Interviewer: This site mixes charged side chains with greasy ones on a surface of strands and loops. How does a binder cover the one kind without stranding the other?

Designer: That is the problem for this nanobody, whose target is a water stress and hypersensitive response domain-containing protein from Woeseia. The structures and every shift in binding are computed, with no measurement to confirm them.

Interviewer: The target sequence is: MSLLFSACASQGPAIESPVVEISSIELLELNLRRQTFRLHFDVANPNPFPLPVKSVQYTVFLESRQFASGETGSRFTVPARGESTFDISVDLDLMSTAASFASLLRSGTSRPIPYQVNGSVAVGIPFTPPLRFTQDGTILVR

The starting nanobody, numbered sequentially rather than by an antibody scheme, is: QVQLQESGGGLVQPGGSLRLSCAASGTIYPFQKAGWYRQAPGKERELVASILSGDRLLYAESVEGRFTISRDNVKNTLYLQMNSLKPEDTAMYYCRDKFPDSWGQGTQVTVSS

A model of the two together, with the target as the first chain:
């Protein structure tokens, strides 16, 4: 007697990583010693349940040069099958590499600037390791 | 300036279909990351469907299987095909292009028996 073998078991991951993308970068301050930027991120949650974010660890590259690295302290929840945002502030010393980012962003008013962001999202779900992400994209500065 | 114009809304009976269109002008690369949102009276605006980087699609649970987001890069137009419409789909529908972040003025969809 052969029973019909029902495929009820799920094979996918229990929690899918969120999609983290840069929506814009603003130059807030430029002087002889520092450049201050604000990065705006979009976070999309592909899961059918909310993601309670505790923190985001990130590294951002613009045109393959490391622009920013750090971790947020802000908490937020990304709705099920929904979107949320967060911002970071970036202060750069005028070292040799930092001097070019303000010029790069000004040139982006007419062409897309490629970026990569990677890192992990810590979630308020017990026994859940940080959800890693990597995203390539472009930004077009207004 | 990026300008977005929705069209295709209207009055339809339950179970019917509509196709919304959103035409973009004033940008070179429209709808690389984009979406449709809706706002019913007395409610907050909510995501309906979006195209994420790498052409990954995200749908609200309430519309999955019934709605399809797509774009036409030749016509610079974002679409929302809405099938099996229900009265709870009644709302003002807005298109959004995220690079740079821009919103259309909206098109009304009304589903009533």
């Amino acid at each position: 007697m052969s029973l019909l073998f029902s495929a009820c078991a799920s094979q996918g991951p229990a929690i899918e990583s969120p999609v983290v993308e840069i929506s814009s970068i603003e130059l807030l301050e430029l002087n002889l010693r520092r450049q201050t930027f604000r990065l705006h991120f979009d976070v999309a949650n592909p899961n059918p349940f909310p993601l309670p974010v505790k923190s985001v660890q990130y590294t951002v590259f613009l045109e393959s040069r490391q622009f920013a690295s750090g971790e947020t302290g802000s908490r937020f929840t990304v709705p099920a099958r929904g979107e949320s945002t967060f911002d970071i502030s970036v202060d750069l010393d005028l070292m040799s590499t930092a001097a070019s980012f303000a010029s790069l962003l000004r040139s982006g008013t007419s062409r897309p600037i490629p970026y990569q962001v990677n890192g992990s999202v810590a979630v308020g779900i017990p026994f859940t390791p940080p959800l890693r992400f990597t995203q390539d994209g472009t930004i077009l500065v207004r | 300036q990026v300008q977005l114009q929705e069209s295709g809304g209207g009055l339809v009976q339950p179970g019917g279909s509509l196709r919304l269109s959103c035409a973009a002008s004033g940008t070179i690369y429209p709808f690389q990351k984009a979406g449709w949102y809706r706002q019913a009276p007395g409610k907050e605006r909510e995501l309906v469907a979006s195209i994420l980087s790498g052409d990954r699609l995200l749908y609200a649970e309430s519309v999955e299987g019934r709605f399809t987001i797509s774009r036409d890069n030749v016509k610079n137009t974002l679409y929302l095909q809405m099938n099996s419409l229900k009265p709870e789909d009644t709302a003002m529908y807005y298109c959004r292009d995220k690079f740079p972040d821009s919103w259309g003025q909206g098109t009304q969809v009304t589903v009533s028996s």

The first trial makes binder mutations R56F, L58I and K98H. R56 pairs with target E16 and touches V19 and P46, L58 rests on R81, and K98 forms salt bridges with D42 and E83. Does this give better affinity?

Designer: No, predicted affinity is far poorer. No reliable pose emerges, so the new contacts are unknown. Removing positive charges that face acids is a plausible cause.

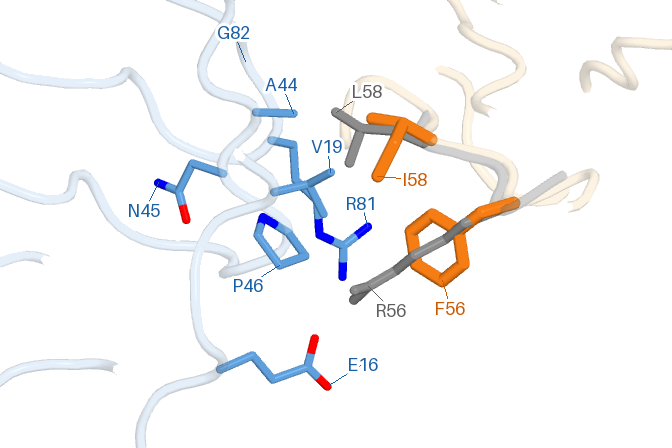
R56F and L58I overlaid on the earlier pose near target E16, V19, P46 and R81, with old side chains gray, new ones orange and target residues blue. Each close-up shows one of several predicted models, with close polar atoms joined by dashes; the text counts only contacts that most of the models share.

Interviewer: Suppose the start takes Q32Y and F99L instead. Q32 has no lasting contact, and F99 lies against target I139. What happens?

Designer: Binding is predicted to improve, making this the current lead. Y32 only grazes target T138, while L99 meets T138, I139 and L140. Leucine may fit that stretch better, though the credit cannot be divided.

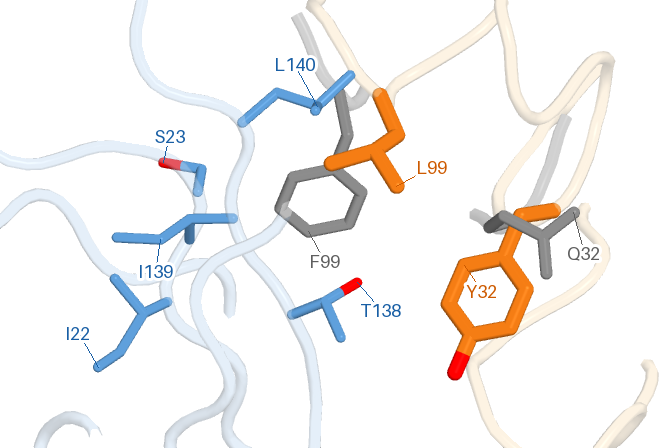
F99L and Q32Y near target T138, I139 and L140.

Interviewer: Next come K33R, R56K and P100Y. In the current lead, K33 brushes target E21 and I22, R56 touches V19, and P100 touches R142. Tell me whether affinity improves.

Designer: Yes, predicted affinity improves, and all three carry forward. R33 in CDR1 lies along target E21 and forms salt bridges with it and D42. K56 skims V19 and Q135, and Y100 rests on L140. Arginine's broad charged tip plausibly helps by spanning neighboring acids, but it is not tested alone.

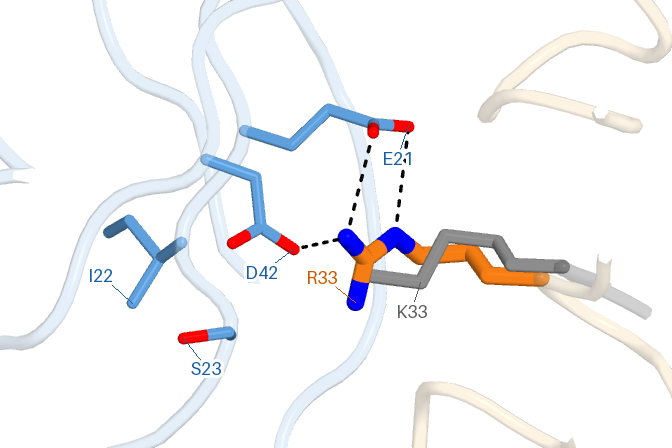
K33R near target E21, I22 and D42.

Interviewer: Do D55G, K56R and L99F beat the current lead? D55 has no regular partner, K56 skims target V19 and Q135, and L99 touches I139 and L140 and makes a backbone hydrogen bond with R142.

Designer: No, modelled affinity is about equal, so the lead stays. G55 is still free, R56 pairs with target E16 and touches P46, and F99 spreads over P112 and T138 through L140, without the R142 bond. Gains and losses may cancel.

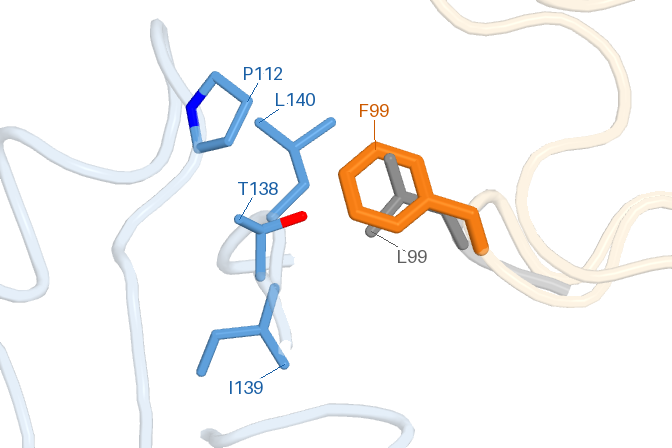
L99F near target P112, T138, I139 and L140.

Interviewer: Suppose Y32L and L52Y go in. Y32 now sits on target G137, and L52 in CDR2 covers V19 and A44.

Designer: Binding is expected to weaken greatly. L32 scarcely reaches target T138, Y52 still covers V19 and A44, and binder R33 stops packing against E21. The bulky ring at 52 may disturb its neighbors, or the ring at 32 may be missed.

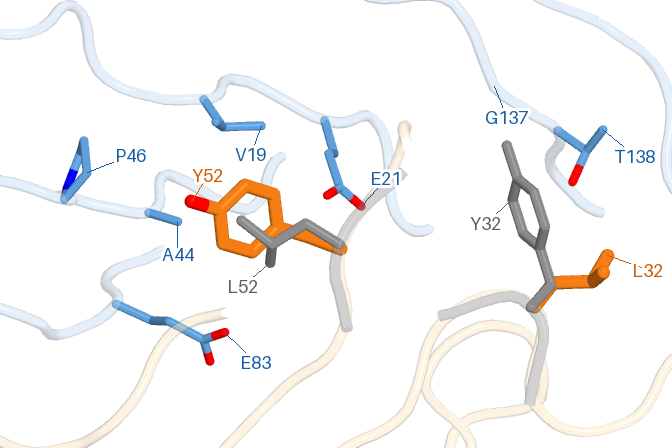
L52Y and Y32L near target V19, A44, G137 and T138.

Interviewer: Tell me whether S53G, Y59E and D101N help. S53 hydrogen-bonds to target E21 through backbone and side chain and touches Q135. Y59 grazes R81, and D101 grazes R142.

Designer: No, computed affinity drops sharply. G53 and N101 hold nothing, and E59 still grazes target R81. Binder L57 moves onto V19 and A44, while L47 and S50 lose E83. I infer that CDR2 slips without its serine anchor.

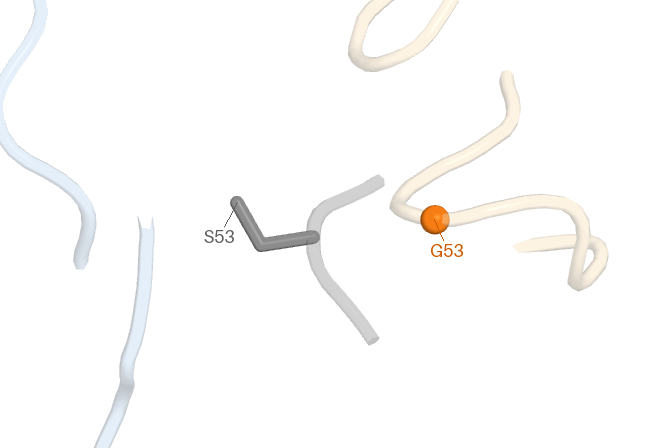
S53G, with the old binder overlaid on the new pose and no target residue near enough to draw.

Interviewer: Do D55G and K98F give better affinity? D55 is unengaged, and K98 in CDR3 pairs with target E83.

Designer: No, the prediction is far poorer, with no dependable pose. D55G also appears in the earlier neutral trial, so suspicion falls on K98F, whose ring cannot balance an acid's charge.

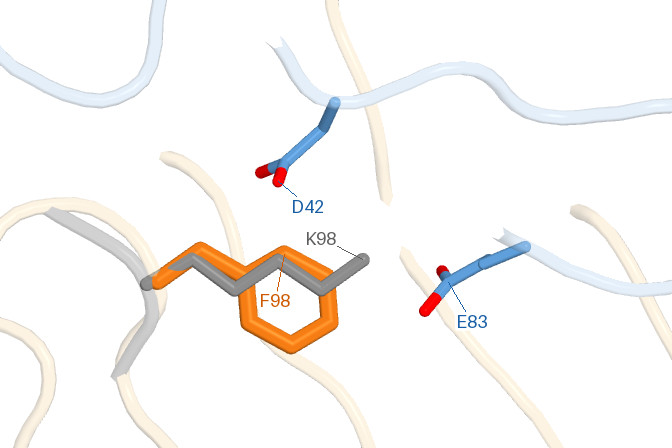
K98F overlaid on the earlier pose beside target D42 and E83.

Interviewer: Suppose we introduce Y29L, R33Y and S53N. Y29 rests on target P112, R33 bridges E21 and D42, and S53 holds E21 and touches Q135.

Designer: Binding would probably weaken a great deal in this model. L29 hardly reaches target P112. Y33 bonds to the backbone of T138, and N53 keeps the backbone bond with E21 and adds one to the backbone of D136. These neutral bonds seem a poor exchange for salt bridges.

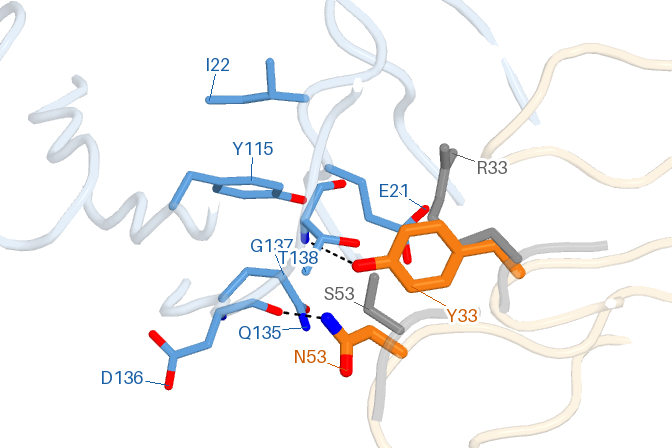
S53N and R33Y near target E21, Q135, D136 and T138.

Interviewer: Tell me whether S50I, L52D and S53E raise affinity. S50 hydrogen-bonds to target E83, L52 covers V19 and A44, and S53 holds E21.

Designer: No, predicted affinity falls steeply. I50 lightly touches target A44 and E83, D52 sits near the like charge of E21, and E53 turns to G137 and T138. Binder R33 also loses D42. Repulsion from an already acidic patch is the likely trouble.

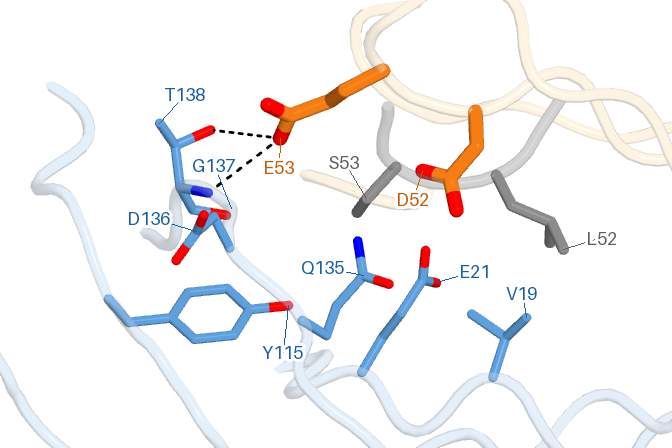
S53E and L52D near target V19, E21, G137 and T138.

Interviewer: Do Y29K, S53D and L99I give better affinity? The old residues meet target P112 at 29, E21 and Q135 at 53, and I139, L140 and R142 at 99.

Designer: No, modelled affinity is much poorer. K29 leaves the interface and I99 retains only target L140. D53 keeps the backbone bond and gains a hydrogen bond to Y115, but brings its charge close to E21. Repulsion and lost packing could both contribute.

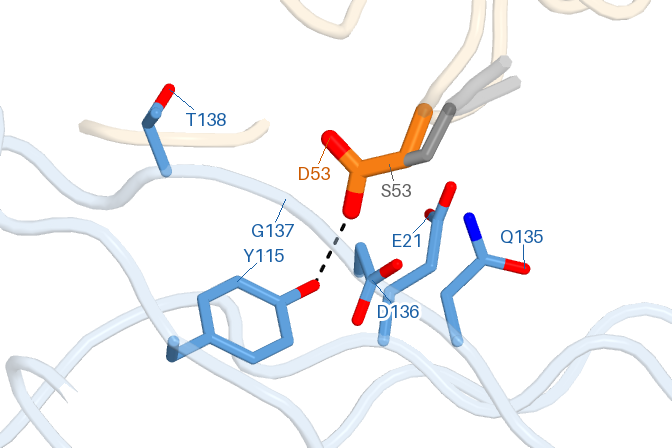
S53D near target E21, Y115 and Q135.

Interviewer: Suppose the mutations are Y29H and L58I, where Y29 lies on target P112, and L58 on R81 and G82.

Designer: Binding is predicted to weaken, though less severely. H29 has no stable contact, while I58 touches target A44, P46 and R81. Aromatic rings stack well on proline, so losing tyrosine may be the cost, although I58 could share the blame.

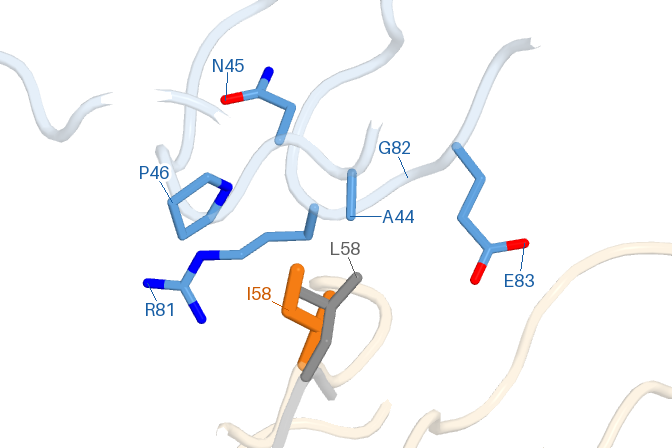
L58I near target A44, P46, R81 and G82.

Interviewer: Tell me whether R33Y and S53N help with Y29 left in place. Again, R33 pairs with target E21 and D42, and S53 bonds to E21.

Designer: No, computed affinity drops heavily, so this pair is damaging even without Y29L. Y33 goes to target T138, while N53 bonds to E21 and Y115. Since asparagine still engages E21, the missing arginine is the stronger suspect.

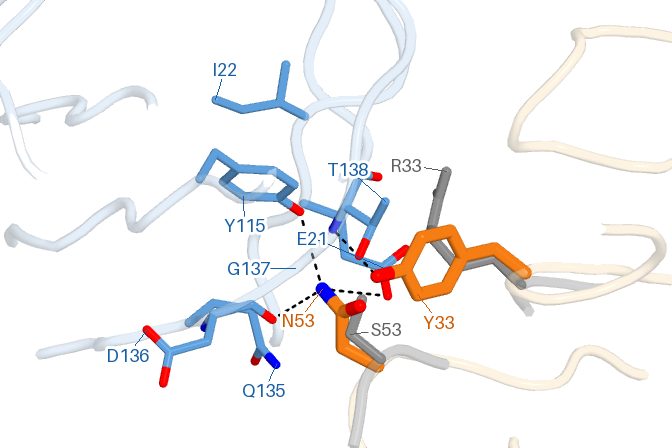
S53N and R33Y near target E21, Y115 and T138.

Interviewer: Do Y59N, K98D and L99W improve on the current lead? Y59 grazes target R81, K98 pairs with E83, and L99 meets I139, L140 and R142.

Designer: No, predicted affinity is far poorer, and no trustworthy pose appears. Aspartate would face acids where lysine complements them. Histidine, phenylalanine and aspartate at 98 all accompany this outcome, which suggests a need for positive charge.

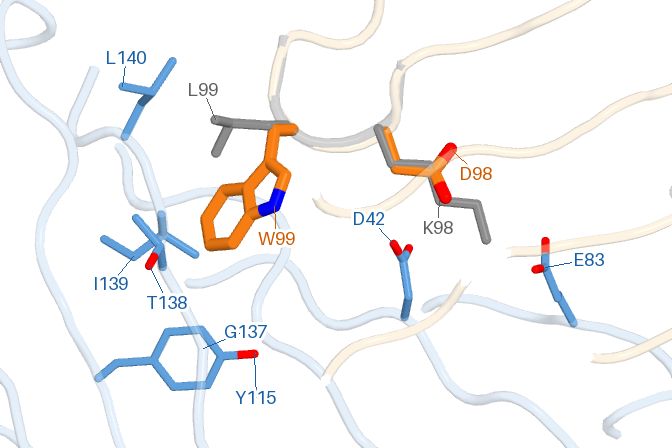
L99W and K98D overlaid on the earlier pose near target D42, E83, I139 and L140.

Interviewer: Suppose L52G, G54S and K56R go in. L52 covers target V19 and A44, G54 brushes Q135, and K56 skims V19 and Q135.

Designer: Binding is expected to weaken markedly. G52 just reaches target E21, S54 has no partner, and R56 bonds to Q135. Binder S50 loses E83 and S53 loses its packing. Arginine at 56 is tolerated earlier, so I suspect the uncovered nonpolar patch, or the loop's lost flexibility at 54.

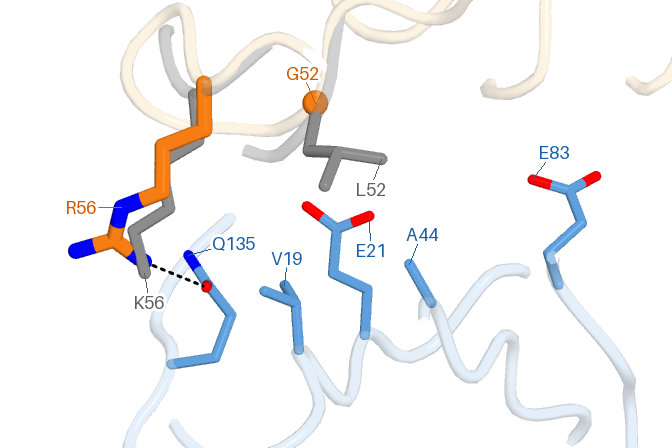
L52G and K56R near target V19, E21, A44 and Q135.

Interviewer: Tell me whether S50I, L52M and L99Q improve affinity. S50 bonds to target E83, L52 covers V19 and A44, and L99 meets I139, L140 and R142.

Designer: Yes, predicted affinity improves, and this becomes the current lead. I50 only brushes target A44 and E83. M52 covers V19 and A44 and extends to E21, while Q99 bonds to the backbone of T138. Binder K98 also regains D42. Flexible methionine may suit a spot where tyrosine is bulky, glycine too small and aspartate repelled, though no single mutation is isolated.

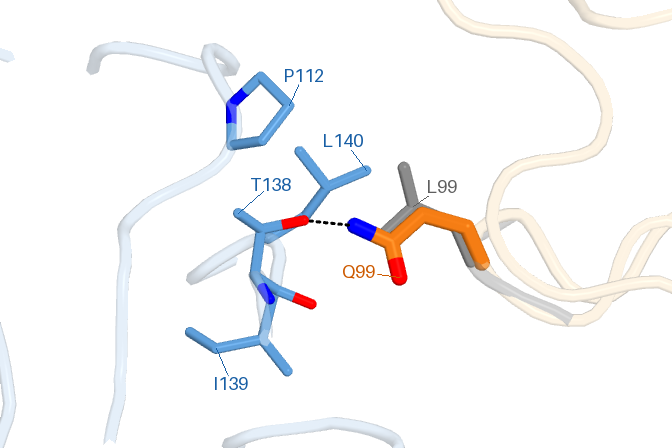
L99Q near target T138, I139 and L140.

Interviewer: Which design is best overall?

Designer: That one, predicted to bind far better than the start, with a confidently modelled interface. It carries Q32Y, K33R, S50I, L52M, R56K, F99Q and P100Y: QVQLQESGGGLVQPGGSLRLSCAASGTIYPFYRAGWYRQAPGKERELVAIIMSGDKLLYAESVEGRFTISRDNVKNTLYLQMNSLKPEDTAMYYCRDKQYDSWGQGTQVTVSS

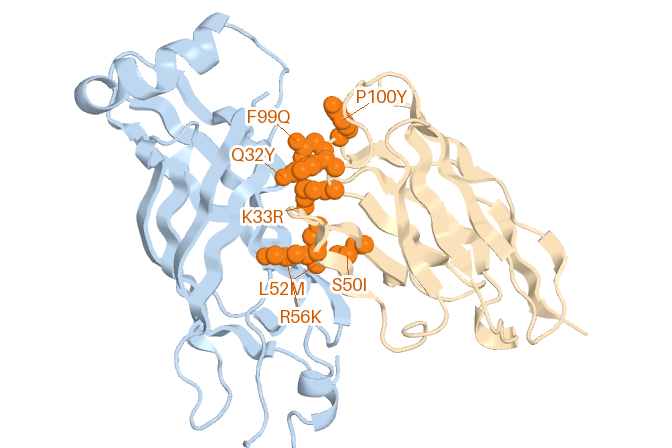
The final complex, with the target pale blue, the binder pale orange and side chains that differ from the start as orange spheres.

Interviewer: What does this target want from a binder?

Designer: The predictions favor positive side chains at binder positions 33 and 98, facing target E21, D42 and E83. They favor a flexible nonpolar residue at 52 over V19 and A44, serine at 53 bonded to E21, and tyrosines at 29 and 100 against P112 and L140. Binder Y37, L58 and E64 support the interface along target R81 to E83. Positions 56 and 99 look more forgiving, with lysine or arginine at the first, and leucine, phenylalanine or glutamine at the second. Since the mutations come in groups, each preference is an inference, but the predictions argue against acids at 52, 53 or 98, glycine at 52 or 53, and trading the charges at 33 or 98 for aromatic rings.